# Antibody Fv variants against KhpA

The target is the bacterial RNA-binding protein KhpA.

Target sequence: MLREFLEASVRALVDDHEAIHIEEERNGSLLRYRIRVADADRGRVIGKNGRIINALRTVGQAVGSKNRVRVQILVITEEAQPAAAETESEA

Starting Fv: VH: QVQLVQSGAEVKKPGASVKVSCKASGYLFLLSVVEWVRQAPRQGLEWMGEIYPITGETRLNQKFKDRVTMTRDTSTSTVYMELSSLRSEDTAVYYCAREDLPIPITYWGQGTLVTVSS VL: DIVMTQTPLSLSVTPGQPASISCRSSQSLGKSKRSFSLYWYLHKPGQPPQLLIYEVSNRASGVPDRFSGSGSGTDFTLKISRVEAEDVGVYYCMQLYELPNTFGGGTKVEIK

A model of the two together, with the target as the first chain:
């Protein structure tokens, strides 16, 4: 269960557990997760040079390859406007 | 900057095999699905398949199922596409492409011309 | 396989005039605008293909704002508000909704 793995991982990384929100969206062969955390915690989820989020993406790709889906994992801003949330991409 | 550098042009006879390499630079190699797309002369683009560098798992276009193999070497950040039992209709430019996380099929290699002739 | 049909097959455009390219899929590419897996590429002579638009309407980095995409379900459109000489090439739509990923047949854009 990739959703549960992401929830546990993000909870372990951030201070404000109540601000954590993870959206899951499936569209055909695409499985997308949008991670929202408090602004002060965003750097903890991304890590220096993206090392943390890329580790999560690495696990996601491995799971996706086994389950025949392309996995995308995004960290998005708290001030997201609904249309902007679809188009914003953090590395 | 992301750059995909492919191996050079090849001339092959029918029945032979060809192996095209695609070396990635820049971002982490393991994170990006790599696609292979070809274009025959005066034709459109045709998706051949993809490889997940983290696992080595592939998803292949059934059109090619027993003739195409995709592999990777993580120590050199290189993926390979091998097409066997070549036919004249396999004459094409072969491209590798990879995602600009999370946007798939964004960065393309320069292309590798494979000519199959007797 | 999802068939992608582009029209027209070619366009000859006076510089500075708009252009419009249609792409139709044989089945829906998603359930909402947020979920349509439709991409546009430009293949200029002597260069590899270049991503222009991802997920219907989002411009890729470095793509001028004269390029816009729209559509939903099975019908999608790429518009160029003012065609310039550097826009010459073959335009392709592509779907990433299900495997095998498939491209449209292409639309050649020329300057007259």
């Amino acid at each position: 269960m990739l959703r549960e793995f992401l929830e546990a991982s993000v909870r372990a990384l951030v201070d404000d557990h109540e601000a954590i929100h993870i959206e899951e969206e499936r569209n055909g062969s695409l499985l997308r997760y949008r991670i929202r955390v408090a602004d002060a915690d965003r750097g903890r989820v991304i890590g220096k040079n993206g090392r943390i989020i890329n580790a999560l993406r690495t696990v996601g790709q491995a799971v996706g390859s086994k389950n025949r889906v392309r996995v995308q994992i995004l960290v998005i801003t708290e001030e997201a406007q609904p249309a902007a949330a679809e188009t914003e991409s953090e590395a | 900057q992301v750059q995909l550098v492919q191996s050079g042009a090849e001339v092959k006879k029918p029945g032979a095999s060809v192996k095209v390499s695609c070396k990635a630079s820049g971002y982490l190699f393991l994170l990006s699905v790599v696609e292979w797309v070809r274009q025959a002369p005066r034709q459109g683009l045709e998706w051949m398949g993809e490889i997940y560098p983290i696992t080595g798992e592939t998803r292949l276009n059934q059109k090619f199922k027993d003739r195409v193999t995709m592999t990777r070497d993580t120590s050199t950040s290189t993926v390979y596409m091998e097409l066997s039992s070549l036919r004249s209709e396999d004459t094409a430019v072969y491209y590798c492409a990879r995602e600009d996380l999370p946007i798939p099929i964004t960065y393309w290699g320069q292309g590798t011309l494979v000519t199959v002739s007797s | 396989d999802i068939v992608m049909t582009q029209t027209p097959l070619s366009l000859s455009v006076t510089p500075g005039q708009p252009a419009s390219i249609s792409c139709r899929s044989s089945q829906s590419l998603g359930k909402s605008k947020r979920s349509f897996s439709l991409y546009w590429y430009l293949h200029k002579p002597g260069q590899p293909p270049q991503l222009l638009i991802y997920e219907v309407s989002n411009r890729a980095s470095g793509v001028p704002d004269r390029f816009s995409g729209s559509g939903s379900g099975t019908d999608f459109t790429l518009k160029i508000s003012r065609v310039e000489a550097e826009d010459v090439g073959v335009y392709y739509c592509m779907q990433l909704y299900e495997l095998p990923n498939t491209f449209g047949g292409g639309t050649k854009v020329e300057i007259k």

Every structure and binding outcome here comes from prediction, and none has been measured.

## The light-chain edge and CDR-H2

The first mutant is L:R34G + L:L96I (H: and L: mark the binder's heavy and light chains, target residues have no prefix, and each chain is numbered sequentially). L:Arg34 in CDR-L1 only grazes Glu86, while L:Leu96 in CDR-L3 rests against Arg70 and hydrogen-bonds to Ser29 through its backbone. With both substitutions present, the predicted hold on the target stays about the same, and the starting design is retained. L:Ile96 keeps the backbone bond but leaves Arg70, and L:Gly34 has no lasting contact. Neither original side chain appears essential.

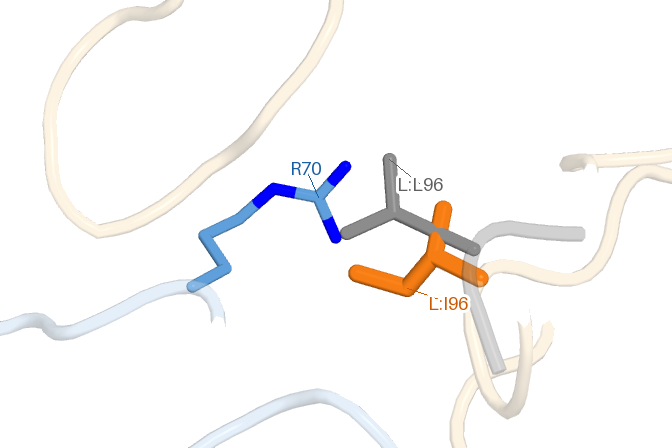
L:L96I beside Arg70, with the old side chain in gray, the new one in orange and the target in blue. The close-ups each come from a single predicted structure, whose polar contacts are dashed; the description keeps to bonds found in a majority of the models.

H:I54V shortens a CDR-H2 side chain that lies against Thr58, Gln61 and Ala62 on the target helix. It is worth a look because it improves predicted binding, and the mutant becomes the best design so far. H:Val54 still touches Gln61 and Ala62 but no longer reaches Thr58. The smaller branched residue may fit the helix more comfortably, although the contacts alone do not explain the gain.

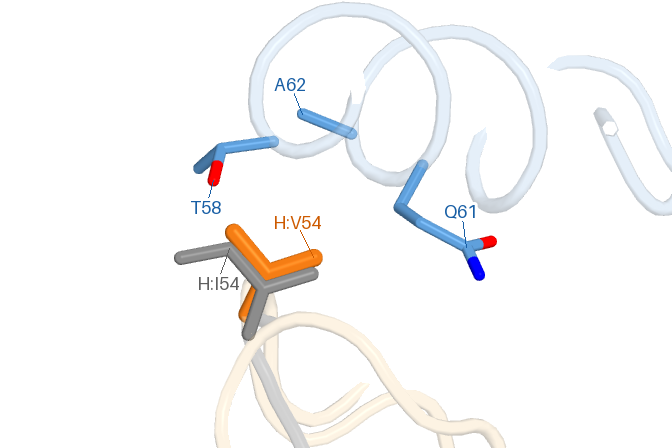
H:I54V with target Thr58, Gln61 and Ala62.

H:E57H replaces a CDR-H2 glutamate that, in this new background, touches Ser65 and forms a salt bridge with Lys66. Predicted affinity is compromised, so the glutamate stays. H:His57 contacts both residues and hydrogen-bonds to Ser65, but a mostly neutral imidazole probably cannot replace the attraction between carboxylate and lysine.

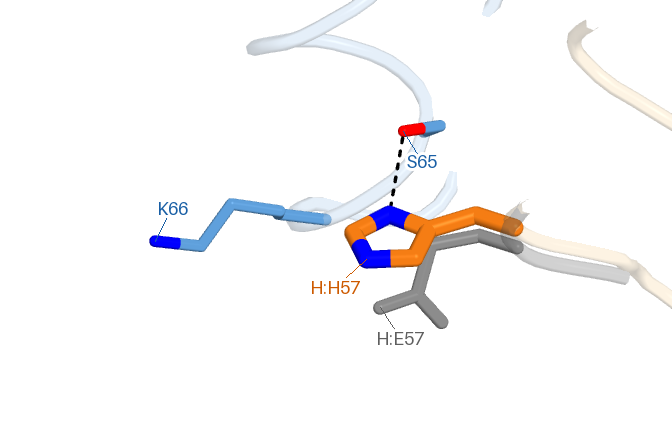
H:E57H with target Ser65 and Lys66.

H:Y52H + L:Y97D changes a tyrosine in each chain. H:Tyr52 in CDR-H2 leans on Ser65 and hydrogen-bonds to the Val69 backbone. L:Tyr97 in CDR-L3 covers Asn27 and Gly28, with its backbone bonded to Ser29. The predicted outcome is a large loss of affinity, and the pair is dropped. The mutant cannot be placed reliably on the target, so its contacts are unknown and neither substitution can be singled out.

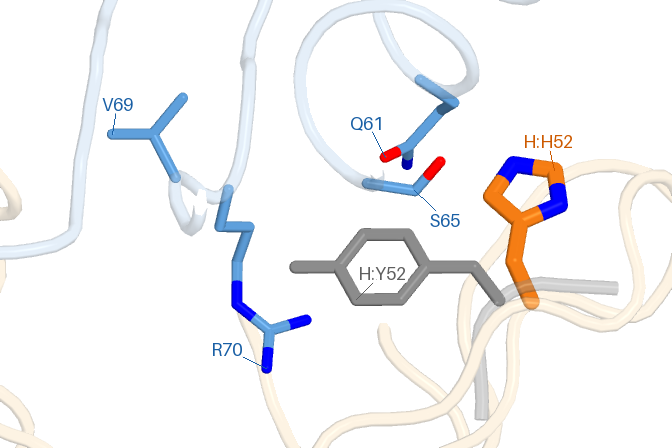
H:Y52H laid onto the earlier design's pose, with target Gln61, Ser65, Val69 and Arg70.

## The target's strands and adjoining helix

In H:P104Q + L:L29T, the original CDR-H3 proline sits against Arg70, and the CDR-L1 leucine bonds to Asn27 through its backbone. Provided the two changes come together, the modelled grip holds about steady, and they are not carried forward. H:Gln104 finds no stable partner, L:Thr29 only brushes Asn27, and H:Pro102 leaves Gln72. New contacts elsewhere, including H:Leu28 against Asn54, may offset these losses.

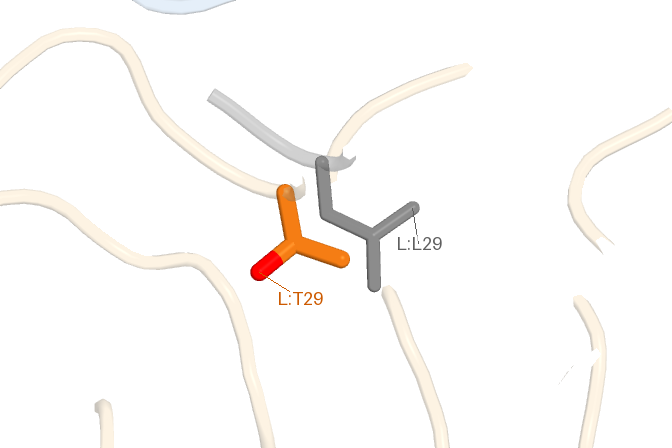
L:L29T, with no target residue near enough to be drawn.

H:V33I + H:E99D alters two neighbours of Arg70: H:Val33 in CDR-H1 touches it, and H:Glu99 in CDR-H3 forms a salt bridge with it. The pair merits attention because it improves computed binding, and both substitutions join H:I54V in the best design so far. Each new residue keeps its predecessor's interaction, while H:Leu28 gains contact with Asn54 and H:Tyr52 with Gly64. A larger hydrophobic residue and a shorter acid may seat the arginine better, but their contributions cannot be separated.

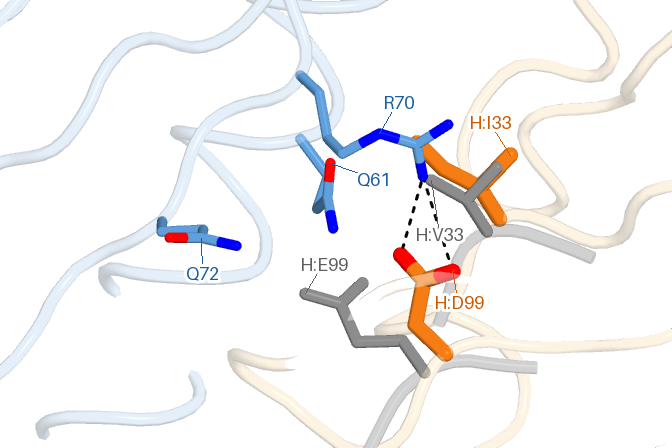
H:V33I + H:E99D with target Gln61, Arg70 and Gln72.

H:Y52L removes the ring that now lies over Gly64 and Ser65, along with the hydroxyl available to the Val69 backbone. Predicted affinity is severely compromised, and tyrosine is kept. H:Leu52 touches Gln61 instead, and H:Val54 loses contact with Gln61 and Ala62. Glycine leaves a shallow surface on a helix, which a flat ring probably covers better than a branched side chain does.

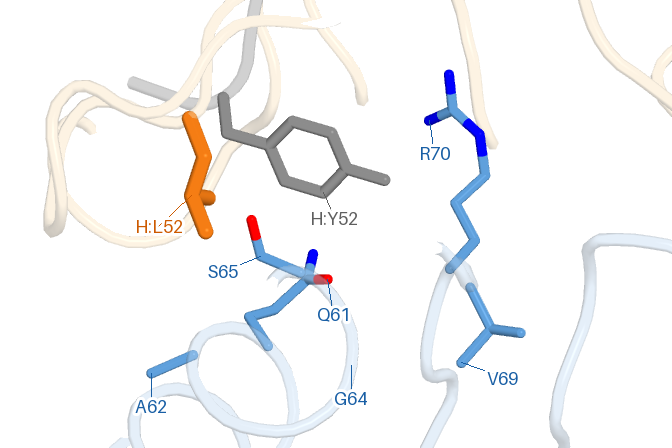
H:Y52L with target Gln61, Ala62, Gly64, Ser65, Val69 and Arg70.

L:S35Y enlarges a CDR-L1 serine whose backbone hydrogen-bonds to Asn27. The prediction is essentially no change in affinity, so serine remains. L:Tyr35 lies against Glu25 and Arg32 and gives up the backbone bond, apparently an even trade.

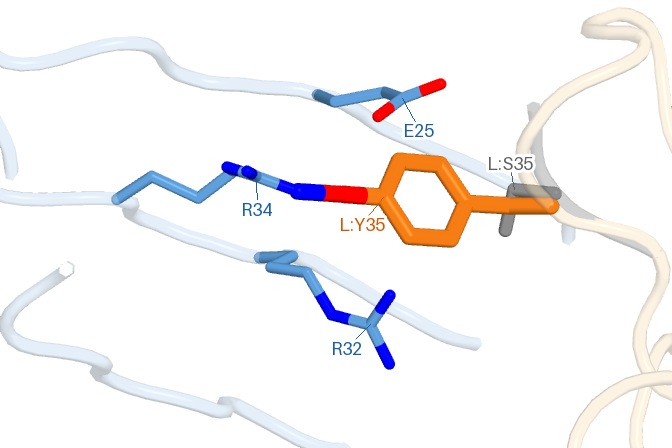
L:S35Y with target Glu25, Arg32 and Arg34, the old binder laid onto the new pose.

H:Y52K puts a flexible, charged side chain in place of the tyrosine that contacts Gly64, Ser65 and the Val69 backbone. With lysine present, the binder's hold is expected to loosen greatly, and the mutant is set aside. H:Lys52 still touches Ser65 and hydrogen-bonds to the backbones of Gly64 and Val69. These bonds seem unable to make up for the missing ring, and partly burying a charge near Arg70 may add a further cost.

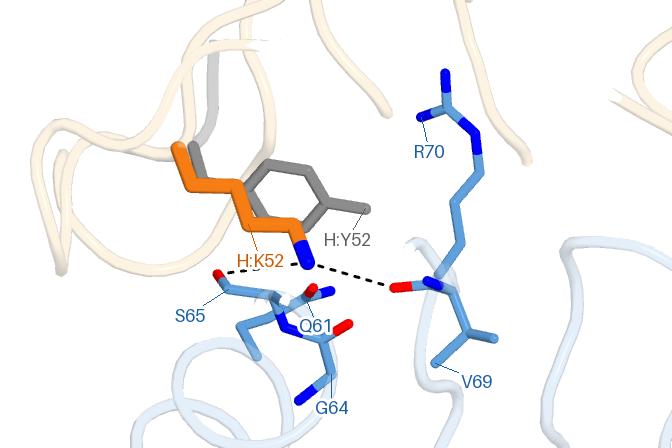
H:Y52K with target Gln61, Gly64, Ser65, Val69 and Arg70.

H:L31R changes a CDR-H1 leucine that nestles among Asn54, Arg57 and Thr58 and bonds to Gln61 through its backbone. It is worth examining because it impairs predicted binding, and leucine stays. H:Arg31 keeps the backbone bond and hydrogen-bonds to Asn54, but leaves Arg57 and Thr58. Leucine probably suits the nonpolar parts of those side chains, whereas another positive charge is a poor neighbour for Arg57.

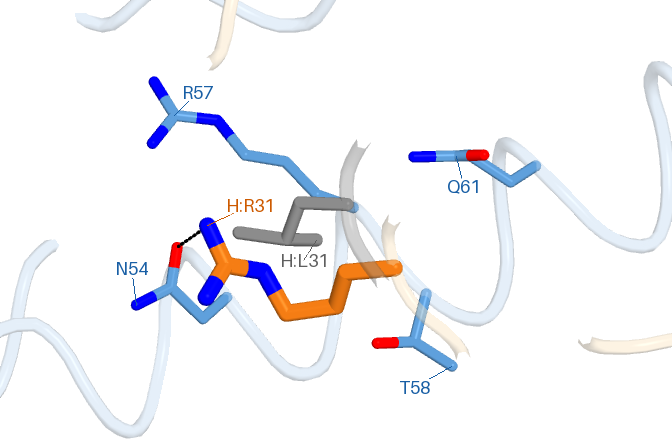
H:L31R with target Asn54, Arg57, Thr58 and Gln61.

## The light-chain loops and the Ser65 patch

L:E98S removes a CDR-L3 acid that makes only glancing contact with Ser29. Computed affinity is essentially unaltered, and the substitution is not adopted. L:Ser98 has no persistent contact, consistent with a position on the margin of the interface.

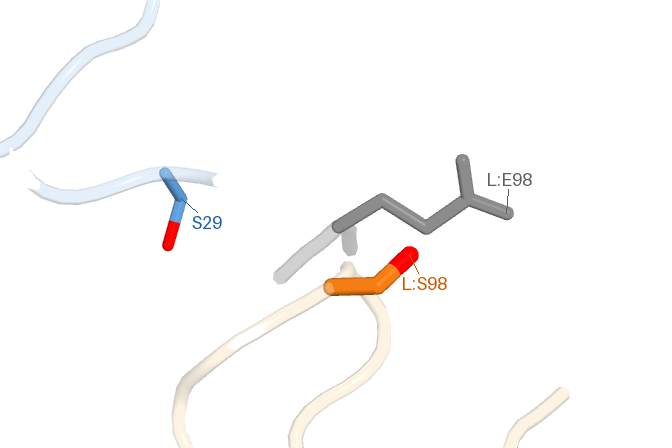
L:E98S with target Ser29.

H:Y52F deletes just the hydroxyl from the tyrosine that covers Gly64 and Ser65 and bonds to Val69. The predicted outcome is about the same affinity, so the best design so far keeps tyrosine. H:Phe52 loses the hydrogen bond but preserves both packing contacts, and H:Arg59 picks up a bond to the Val69 backbone. Set beside leucine and lysine, phenylalanine suggests that the six-membered aromatic ring matters much more than the hydroxyl.

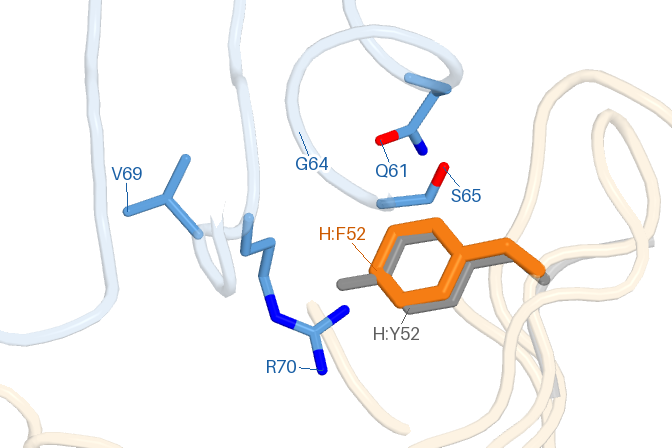
H:Y52F with target Gln61, Gly64, Ser65, Val69 and Arg70.

L:R34N replaces a CDR-L1 arginine that has no regular partner in the best design so far. With asparagine there, the modelled hold remains much the same, and the change is not kept. L:Asn34 merely skims Glu25. Like the earlier mutant containing glycine here, this one suggests a tolerant position.

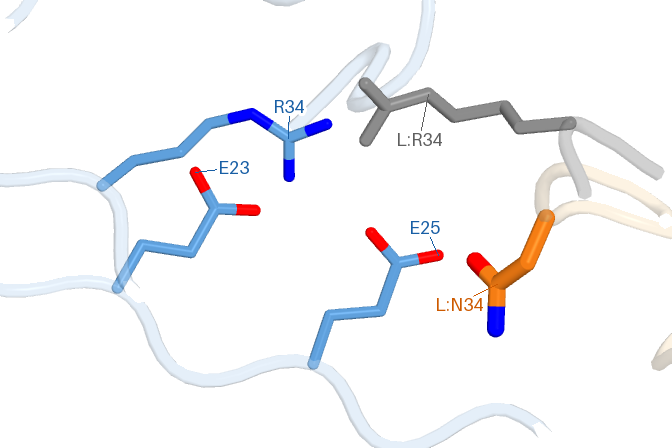
L:R34N with target Glu23, Glu25 and Arg34.

H:T55V + L:F36S changes a CDR-H2 threonine that touches Ala62 and Ser65 and hydrogen-bonds to the latter, together with a CDR-L1 phenylalanine that scarcely reaches Asn27. The pair deserves a look because it sharply impairs predicted binding, and it is discarded. H:Val55 retains only Ala62, L:Ser36 remains marginal, and H:Tyr52 loses Gly64 and its bond to Val69. H:Arg59 also comes close to the like-charged Arg70. Losing the threonine hydroxyl may unsettle CDR-H2, but the phenylalanine could equally be supporting its own loop.

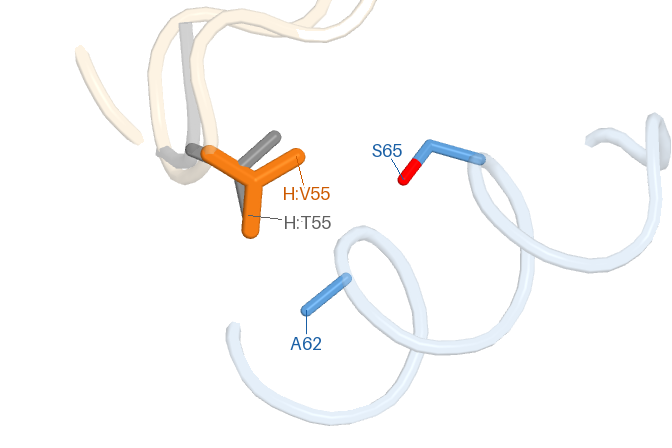
H:T55V with target Ala62 and Ser65.

L:L29H + L:Y97L alters the contacts around a target turn. The L:Leu29 backbone bonds to Asn27, while L:Tyr97 covers Asn27 and Gly28 and pairs backbone to backbone with Ser29. Predicted affinity is reduced, and both original residues stay. Each replacement only grazes the turn, and a new salt bridge from L:Arg34 to Glu25 apparently does not compensate. The earlier mutant containing L:L29T tolerated loss of the Asn27 bond, which casts suspicion on L:Y97L, although no mutant isolates it.

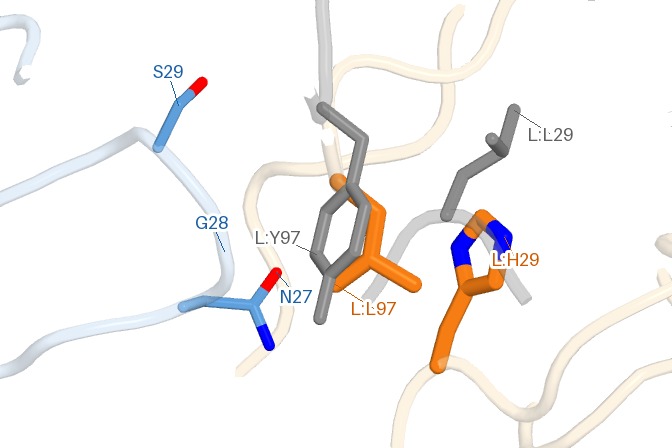
L:L29H + L:Y97L with target Asn27, Gly28 and Ser29.

## CDR-H3 and the flanks of the site

H:L101Q gives a polar tip to a CDR-H3 residue that only lightly touches Arg57 and Gln61. The predicted outcome is a gain of affinity, and this mutant becomes the best design so far. H:Gln101 lies against Arg57 and Gln72 and hydrogen-bonds to Arg57 and the Ile73 backbone, although H:Leu31 loses contact with Thr58. An amide can both donate and accept hydrogen bonds, which probably lets it bridge helix and strand where leucine cannot.

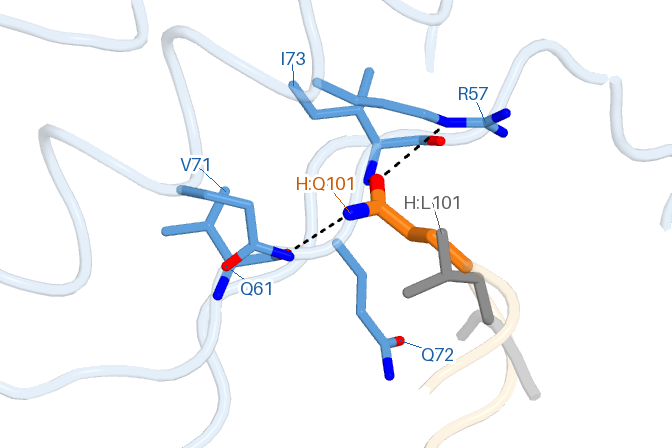
H:L101Q with target Arg57, Gln61, Val71, Gln72 and Ile73.

H:R59V + L:L29Y replaces a CDR-H2 arginine lying against Arg68 and the CDR-L1 leucine whose backbone bonds to Asn27. When both are present, the hold is predicted to loosen, so neither is carried forward. H:Val59 still touches Arg68, but L:Tyr29 makes no sustained contact, and L:Tyr97 loses a backbone hydrogen bond to Ser29. A disturbed fit at the turn is a plausible cause, though shortening H:Arg59 may also contribute.

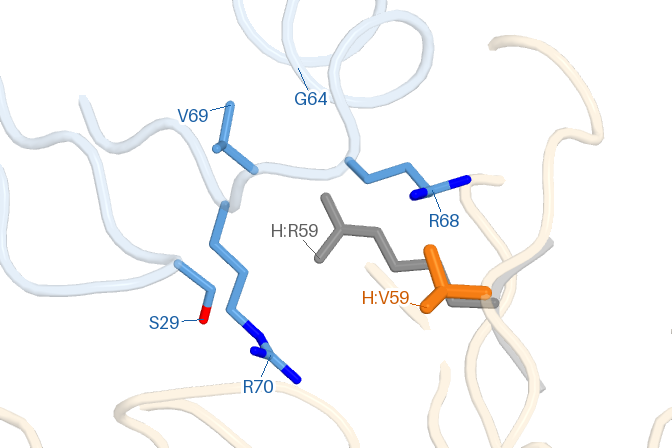
H:R59V with target Ser29, Gly64, Arg68, Val69 and Arg70.

## The whole interface

The best design overall carries H:V33I + H:I54V + H:E99D + H:L101Q. Its predicted binding is far better than that of the starting Fv, and its interface is modelled with moderate confidence.

Final Fv: VH: QVQLVQSGAEVKKPGASVKVSCKASGYLFLLSIVEWVRQAPRQGLEWMGEIYPVTGETRLNQKFKDRVTMTRDTSTSTVYMELSSLRSEDTAVYYCARDDQPIPITYWGQGTLVTVSS VL: DIVMTQTPLSLSVTPGQPASISCRSSQSLGKSKRSFSLYWYLHKPGQPPQLLIYEVSNRASGVPDRFSGSGSGTDFTLKISRVEAEDVGVYYCMQLYELPNTFGGGTKVEIK

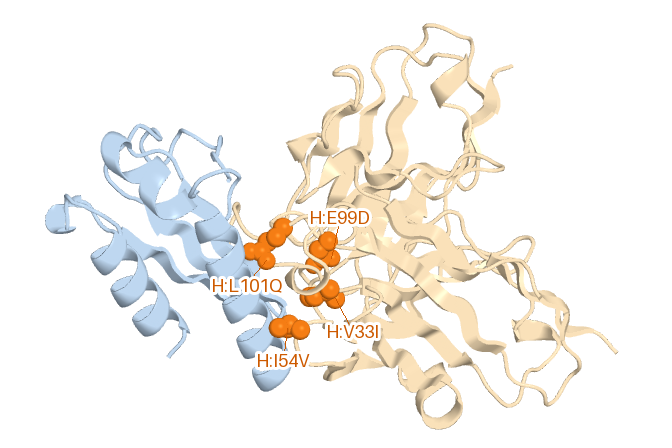
The final complex, with the target in pale blue, the binder in pale orange and side chains that differ from the start as orange spheres.

Along the KhpA helix, the predictions favor close shape matching: leucine at H:31, a tyrosine or phenylalanine ring at H:52 and a compact valine at H:54. They also favor an acid at H:57 near Lys66 and a glutamine at H:101 linking Arg57 to the Ile73 backbone. Target Arg70 is met by the acids H:Glu35, H:Glu50 and H:Asp99, with H:Ile33 alongside, although the first two are never varied. Threonine at H:55 and tyrosine at L:97 appear worth keeping, on the evidence of paired substitutions only.

The changes to avoid are leucine or lysine at H:52, arginine at H:31, histidine at H:57 and combinations that strip the light chain's backbone bonds from both Asn27 and Ser29. Positions L:34, L:35 and L:98 look more permissive. Throughout, a new hydrogen bond seems to help predicted affinity only when it does not cost an important packing contact or charge pair.